Student: How does a nanobody grip a site that mixes long, positively charged side chains with prolines and other nonpolar groups? That is the problem posed by YtcD, an HTH-type transcriptional regulator from Pseudonocardiaceae, shown here possibly as just one domain.

Target sequence: MTFLADCPTRTGLDLVSGTWTLVVMHALRDTAKRPRALREEIGGISAKSLNETLRRRERNRLVRHVKIAEAPPRVDYHLTELGRGLLLALDPLAAWVAEHESELPT

Starting nanobody: QVQLQESGGGLVQAGGSLRLSCAASRSISSFKYMNWYRQPPGMQRELVATIIDGDIIYYADSVKGRFTISRDRARNTVYLQMNSLKPEDTGVYYCNANEIYDRDDPDSQYWGQGTQVTVSS

Modelled complex:
Amino acid sequence: MTFLADCPTRTGLDLVSGTWTLVVMHALRDTAKRPRALREEIGGISAKSLNETLRRRERNRLVRHVKIAEAPPRVDYHLTELGRGLLLALDPLAAWVAEHESELPT
Amino acid sequence: QVQLQESGGGLVQAGGSLRLSCAASRSISSFKYMNWYRQPPGMQRELVATIIDGDIIYYADSVKGRFTISRDRARNTVYLQMNSLKPEDTGVYYCNANEIYDRDDPDSQYWGQGTQVTVSS
Repeated sequence: MTFLADCPTRTGLDLVSGTWTLVVMHALRDTAKRPRALREEIGGISAKSLNETLRRRERNRLVRHVKIAEAPPRVDYHLTELGRGLLLALDPLAAWVAEHESELPT
Repeated sequence: QVQLQESGGGLVQAGGSLRLSCAASRSISSFKYMNWYRQPPGMQRELVATIIDGDIIYYADSVKGRFTISRDRARNTVYLQMNSLKPEDTGVYYCNANEIYDRDDPDSQYWGQGTQVTVSS
């Protein structure tokens, strides 16, 4: 695989390069959540940053929102099958980083 | 900057009707939620009705069947038709809109100034 401008590796890196992308996707891995629950779980993210992250990942078809019928109704976000697949594809990278954490600059 | 302006409040006898209007300075299609709240005398503000994405409508149990929320995109206006009014419906009615699907974020929502509705027995 090469790192030319249009290669699949470059495309994959662009999908996950946002500050909050992986943290938000990880927070959604087990269950759908409303934006407030995401902000509380992640910590340090503003509502505006979370909204932008969710909007971009929805555009990429990695997350979707659903309207939940309760009183009053709410909107939750969940990973799509495509989003779950991407998160799983990053597991080897996460494992490598964890193994080498003390050797990496921060 | 978004401005919301309510109108149509007033004094009405029990059993009467009023229609509240909320004019927006920006396209109402850009909001995720358009809401009506009310604050009865000496009580906390409560949600009365909402439109989500222009297609899902919710009413509080206390007004269901009597109140109707609607919108007119051409006029950038949201309405609350209030029929069969009761003294318990007395209060200040507020229009509210949210830019994102997070009702709890104060920086992504806008409030009108409120309009008084008084229902006499």

Tutor: The site spans helices, strands and loops, so charge and shape both need consideration. Every structure and binding effect we discuss is computed, not measured. Numbering runs sequentially along each chain, without an antibody numbering scheme.

Student: Take Ile100Lys, in the binder's CDR3 loop. The isoleucine rests against the target's Asn51.

Tutor: Predicted binding is much weaker, and the variant has no reliable placement on the target. A long, positive side chain probably suits this spot poorly, with the target's Lys48 nearby.

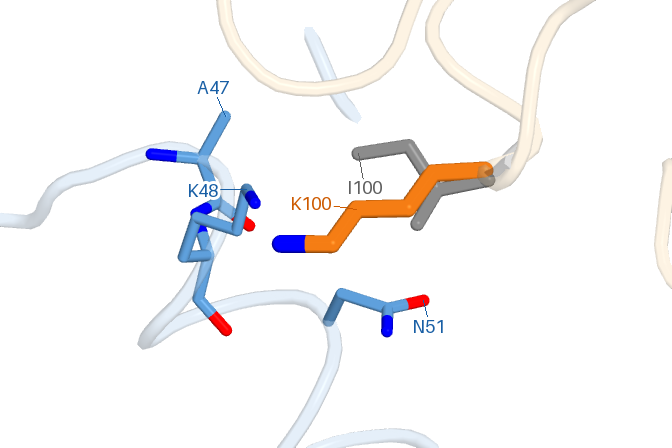
Ile100Lys overlaid on the earlier pose near Ala47, Lys48 and Asn51, with the old side chain gray, the new one orange and target residues blue. In every panel, a dashed line is a polar contact in that particular model; some don't hold up in repeat predictions, and the text doesn't count them.

Student: What about Ile52Val/Asp53Gln in CDR2? Ile52 touches the target's Lys67 and Pro73, and Asp53 forms a salt bridge with that lysine.

Tutor: The pair is predicted to be tolerated, with no real gain, so the starting design stays. Valine keeps the same partners, while glutamine hydrogen-bonds to the backbone of Lys67. The binder's Tyr101 also reaches that lysine, though its Asp104 loses a salt bridge to the target's Arg36. Gains and losses may cancel.

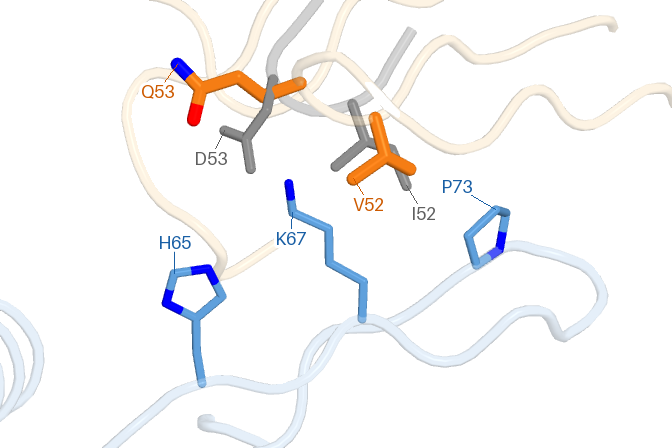
Ile52Val/Asp53Gln beside the target's His65, Lys67 and Pro73.

Student: And Asp55Thr/Ile56Val, also in CDR2? Asp55 has no steady partner, and Ile56 leans on the target's Lys67.

Tutor: Predicted binding is much stronger, and this becomes the best design so far. Thr55 hydrogen-bonds to Lys67, while Val56 makes no lasting contact. Other binder residues rearrange: Asp53 trades its salt bridge for a hydrogen bond to the target's His65, Ile52 moves from Pro73 to Val75, and Tyr33 in CDR1 bonds to the Val75 backbone. The loop seems to settle better against the target's strands, but neither substitution can be credited alone.

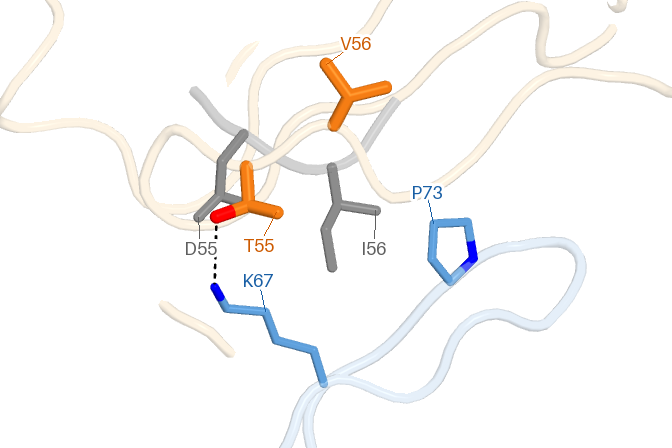
Asp55Thr/Ile56Val beside the target's Lys67 and Pro73.

Student: Building on that, what does Asp53Phe/Asp104Val do? Asp53 contacts the target's His65 and Lys67, while Asp104 in CDR3 pairs with Arg34 and lies along Arg36.

Tutor: It is strongly disfavored by the calculation, which finds no convincing arrangement of the complex. Both carboxylates give way to nonpolar groups, presumably leaving polar target residues without partners.

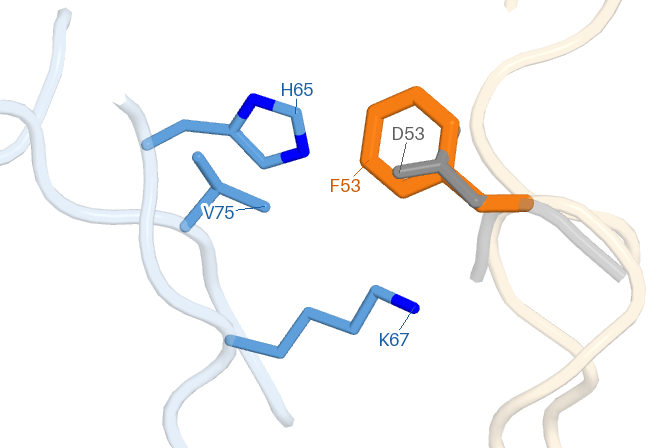
Asp53Phe overlaid on the earlier pose near the target's His65, Lys67 and Val75.

Student: How does Ile100Pro fare? In the best design so far, the isoleucine touches the target's Ala47 and Asn51.

Tutor: It is predicted to be very damaging, and the binding geometry becomes uncertain. Proline restricts the backbone and removes an amide hydrogen, which may distort CDR3.

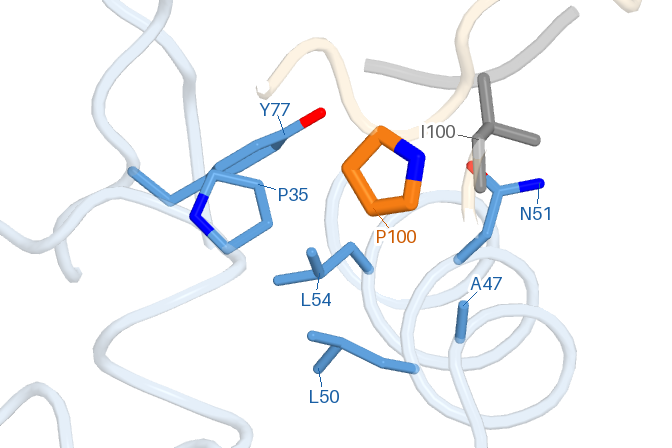
Ile100Pro near the target's Ala47, Leu50 and Asn51.

Student: Consider Tyr101Trp. This CDR3 tyrosine sits against the target's His65, Val75 and Tyr77.

Tutor: The variant scores far below the best design so far. Tryptophan keeps those neighbors, but in CDR2, Asp53 and Thr55 lose their hydrogen bonds and Ile52 leaves Val75. Asp53 regains its salt bridge to the target's Lys67, apparently too little compensation. The larger ring may push CDR2 out of position.

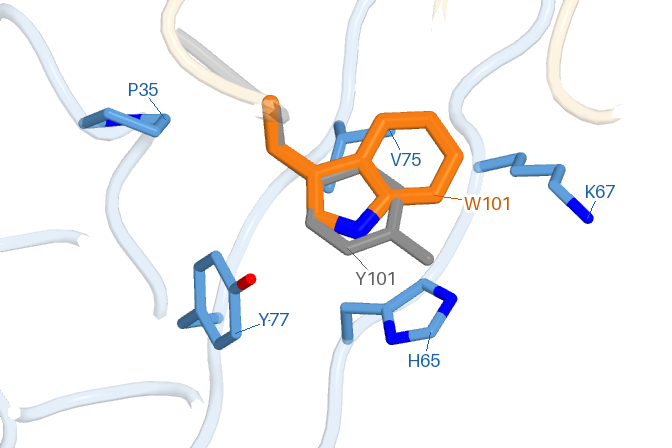
Tyr101Trp among the target's His65, Lys67, Val75 and Tyr77.

Student: What happens with Asp102Leu/Arg103Pro in CDR3? Asp102 touches the target's Pro35 and forms a salt bridge with Arg39. Arg103 lies against Pro72 and hydrogen-bonds to the Pro73 backbone.

Tutor: Predicted binding is far weaker, with no dependable docking. Leucine cannot form the salt bridge, and proline has no hydrogen-bond donor and stiffens the loop. Either could be responsible.

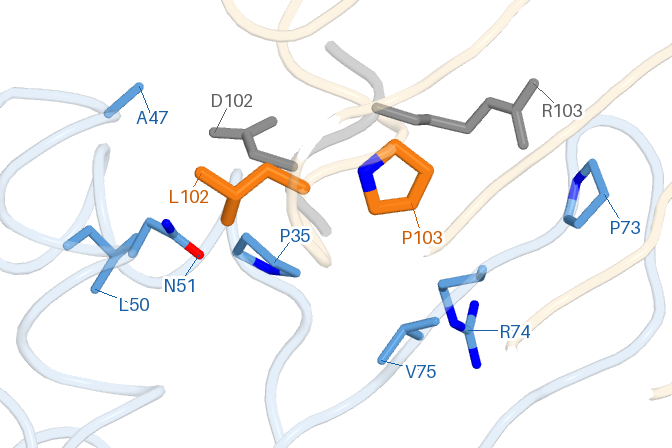
Asp102Leu/Arg103Pro near the target's Pro35, Pro73 and Arg74.

Student: And Thr50Ile/Ser108Tyr? Thr50 in CDR2 meets the target's Pro73, and Ser108 in CDR3 only grazes Lys48.

Tutor: Together they are predicted to be very harmful. Ile50 still meets Pro73, Tyr108 covers Ala47 and Lys48, and the binder's Asp105 gains a salt bridge to the target's Arg39. However, the hydrogen bonds from binder residues Tyr33 and Thr55 disappear, and Ile100 leaves Ala47. The added bulk may shift the binder at a cost the new contacts cannot repay.

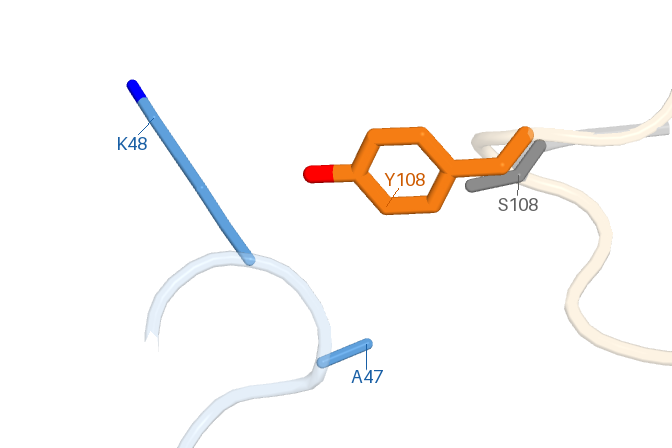
Ser108Tyr beside the target's Ala47 and Lys48.

Student: What of Ile57Leu/Tyr58Asp in CDR2? Ile57 touches the target's Lys67, Ala69 and Pro73, and Tyr58 lies over Glu70, Ala71 and Pro73.

Tutor: This scores far below the best design so far, and its position on the target is unresolved. Aspartate would remove a broad ring from a largely nonpolar loop and put negative charge near Glu70. That is a plausible cause, though the leucine may contribute.

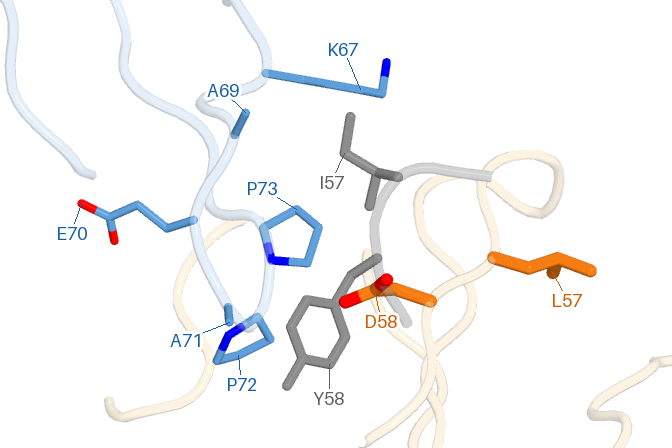
Ile57Leu/Tyr58Asp along the target's Ala69, Glu70, Ala71 and Pro73.

Student: Take Tyr101Ala/Asp104Ile. The tyrosine contacts the target's His65, Val75 and Tyr77, and the aspartate contacts Arg34 and Arg36.

Tutor: The calculation strongly disfavors it and settles on no trustworthy complex. Alanine cannot fill the ring's space, and isoleucine cannot balance an arginine's charge, so CDR3 probably loses its hold on both patches.

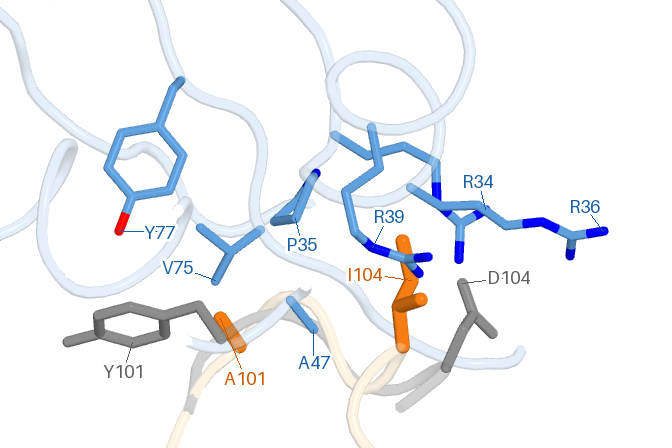
Tyr101Ala/Asp104Ile overlaid on the earlier pose near the target's Arg34, Arg36, Val75 and Tyr77.

Student: How about Arg103Tyr, replacing the arginine that touches the target's Pro72 and bonds to the Pro73 backbone?

Tutor: Predicted binding is weaker. Tyrosine lies against both prolines, as aromatic rings often do, but the backbone hydrogen bond is gone. Nearby contacts shuffle, and the binder's Thr55 loses its bond to the target's Lys67. Ring packing seems an incomplete replacement for those polar interactions.

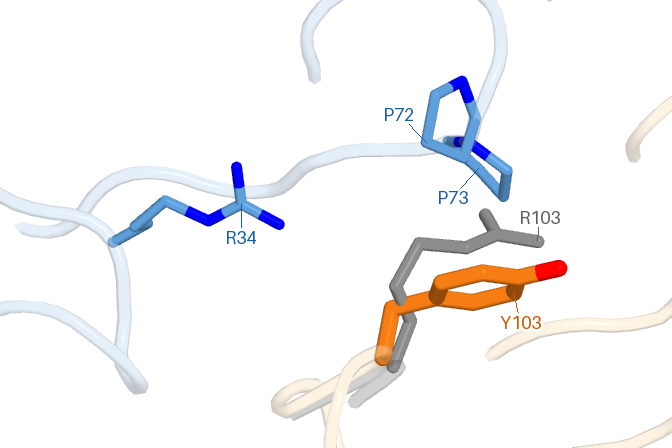
Arg103Tyr beside the target's Arg34, Pro72 and Pro73.

Student: And Tyr101Ile/Asp102Ile? These positions hold the ring against the target's His65, Val75 and Tyr77, and the carboxylate paired with Arg39.

Tutor: The pair is predicted to be highly damaging, leaving no credible binding mode. Isoleucine offers neither a flat face nor a charge, so being hydrophobic is apparently not enough here.

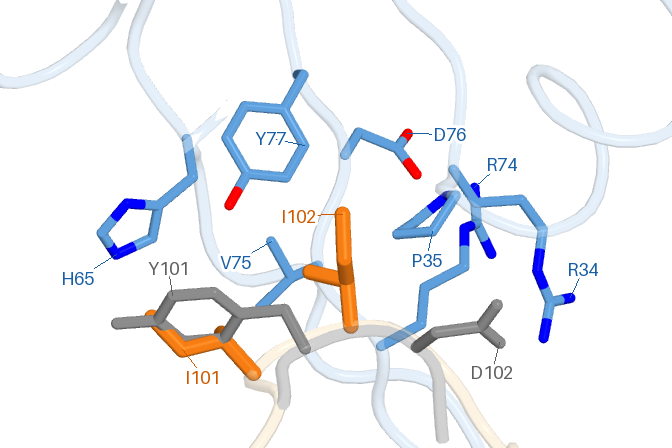
Tyr101Ile/Asp102Ile overlaid on the earlier pose near the target's Pro35, His65, Val75 and Tyr77.

Student: What does Asp102Glu do, given the aspartate's contacts with the target's Pro35 and Arg39?

Tutor: It scores below the best design so far. Glutamate keeps both interactions and reaches Arg36. But the binder's Asp104 loses its hold on Arg34 and Arg36, and Tyr33 loses its bond to the target's Val75. The extra methylene seems to upset the spacing, so length appears to matter as well as charge.

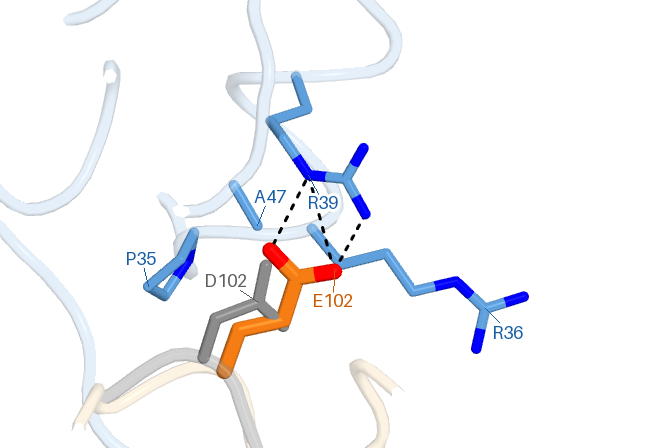
Asp102Glu beside the target's Pro35, Arg36 and Arg39.

Student: Consider Asp104Arg/Asp105Asn. Asp104 engages the target's Arg34 and Arg36, and its CDR3 neighbor Asp105 touches Ala47.

Tutor: Predicted binding is much weaker, and no well-defined complex emerges. The loop loses negative charge and brings an arginine toward the target's arginines, so repulsion is a likely explanation.

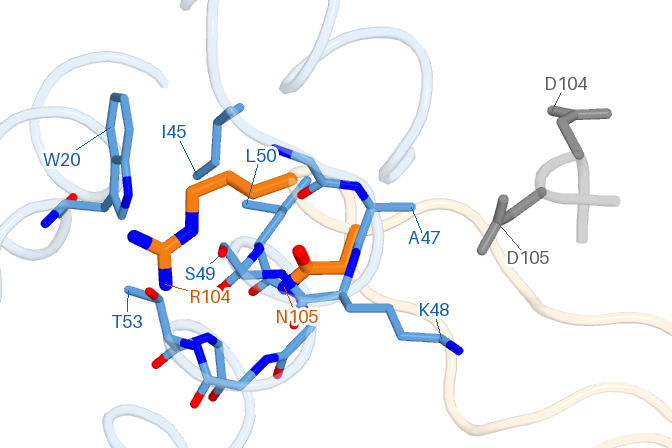
Asp104Arg/Asp105Asn overlaid on the earlier pose near the target's Ser46, Ala47 and Lys48.

Student: What about Asp104Pro alone, at that same position facing Arg34 and Arg36?

Tutor: It is predicted to be severely harmful, with the binder's placement in doubt. This shows that changing position 104 can be enough by itself, although proline both removes the charge and constrains the backbone, and those effects cannot be separated.

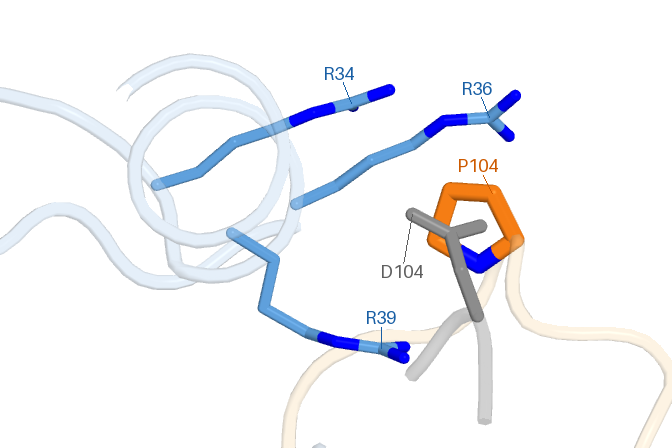
Asp104Pro near the target's Arg34, Arg36 and Arg39.

Student: And Tyr101Ser, where the ring meets the target's His65, Val75 and Tyr77?

Tutor: The calculation heavily disfavors it and cannot place the binder reliably. Serine keeps a hydroxyl but lacks the ring's reach and surface. Taken with the tryptophan result, this suggests a space that suits tyrosine's particular size.

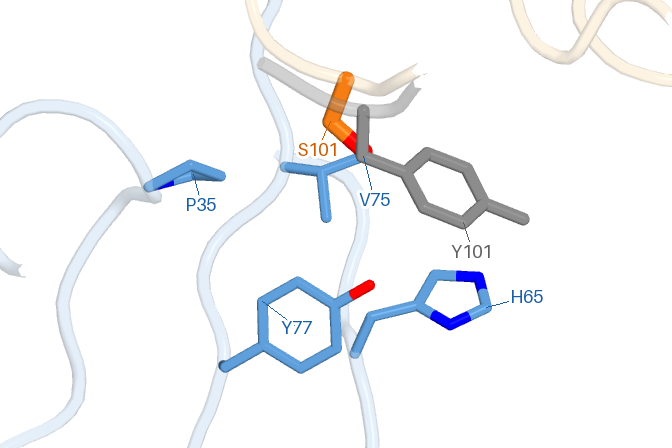
Tyr101Ser overlaid on the earlier pose near the target's His65, Val75 and Tyr77.

Student: How does Asp102Tyr fare, in place of the aspartate that touches the target's Pro35 and pairs with Arg39?

Tutor: It scores far below the best design so far. The ring spreads over Pro35, Arg36, Arg39 and Ala47, but the salt bridge is lost. The binder's Tyr33 also loses its hydrogen bond, and Asp104 no longer lies along the target's Arg36. Broader contact seems a poor exchange for a compact, well-placed charge.

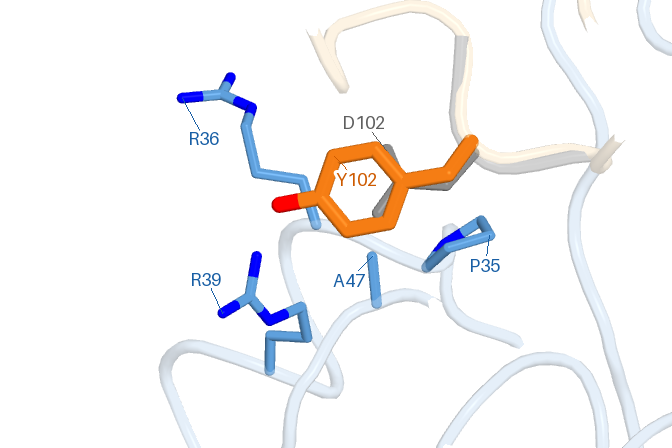
Asp102Tyr among the target's Pro35, Arg36, Arg39 and Ala47.

Student: What about Ile100Thr, replacing the isoleucine against the target's Ala47 and Asn51?

Tutor: It is predicted to be advantageous and becomes the best design so far. Threonine keeps the contact with Asn51 and gives up Ala47. In this model, the binder's Tyr101 also hydrogen-bonds to the target's His65, and Asp104 forms salt bridges with both Arg34 and Arg36. Threonine is branched like isoleucine but smaller and more polar, which may let CDR3 seat better. Its own contacts do not explain the gain.

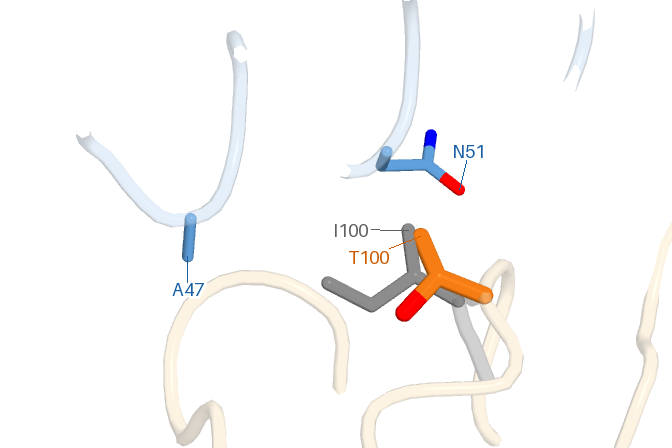
Ile100Thr beside the target's Ala47 and Asn51.

Student: Which design is best overall?

Tutor: The one carrying Asp55Thr/Ile56Val/Ile100Thr. Its predicted binding is much stronger than the starting design's, and its interface is modelled with confidence.

Final nanobody: QVQLQESGGGLVQAGGSLRLSCAASRSISSFKYMNWYRQPPGMQRELVATIIDGTVIYYADSVKGRFTISRDRARNTVYLQMNSLKPEDTGVYYCNANETYDRDDPDSQYWGQGTQVTVSS

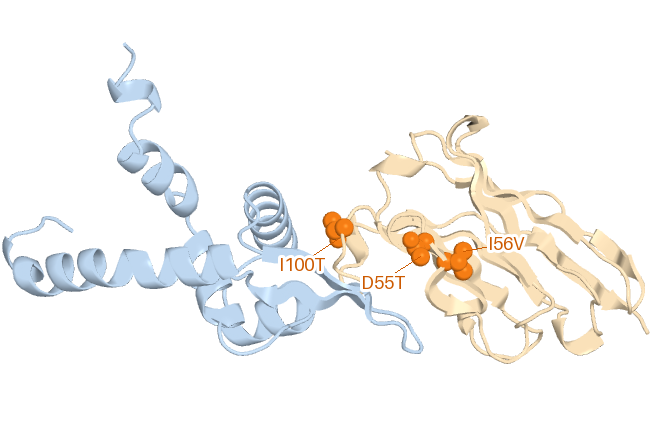
The whole final complex, with the target pale blue, the binder pale orange and side chains that differ from the start as orange spheres.

Student: So what does this target want from a binder?

Tutor: The predictions favor aspartates at binder positions 102 and 104, facing the target's Arg39, Arg34 and Arg36. They favor tyrosine at 101, against His65, Val75 and Tyr77, and arginine at 103, bonding to the Pro73 backbone. At 100, small, polar threonine is preferred beside Asn51.

Along the target's strands, the favored arrangement has hydrogen bonds from the binder's Tyr33, Asp53 and Thr55 to Val75, His65 and Lys67 respectively. The binder's Ile57 and Tyr58 cover the proline-containing loop. The CDR2 evidence is less specific, because those substitutions come in pairs.

The predictions argue against proline at 100 or 104, lysine at 100, resizing Tyr101, and lengthening or neutralizing Asp102. They also argue against extra bulk that gains local contact while disrupting hydrogen bonds and salt bridges elsewhere in the interface.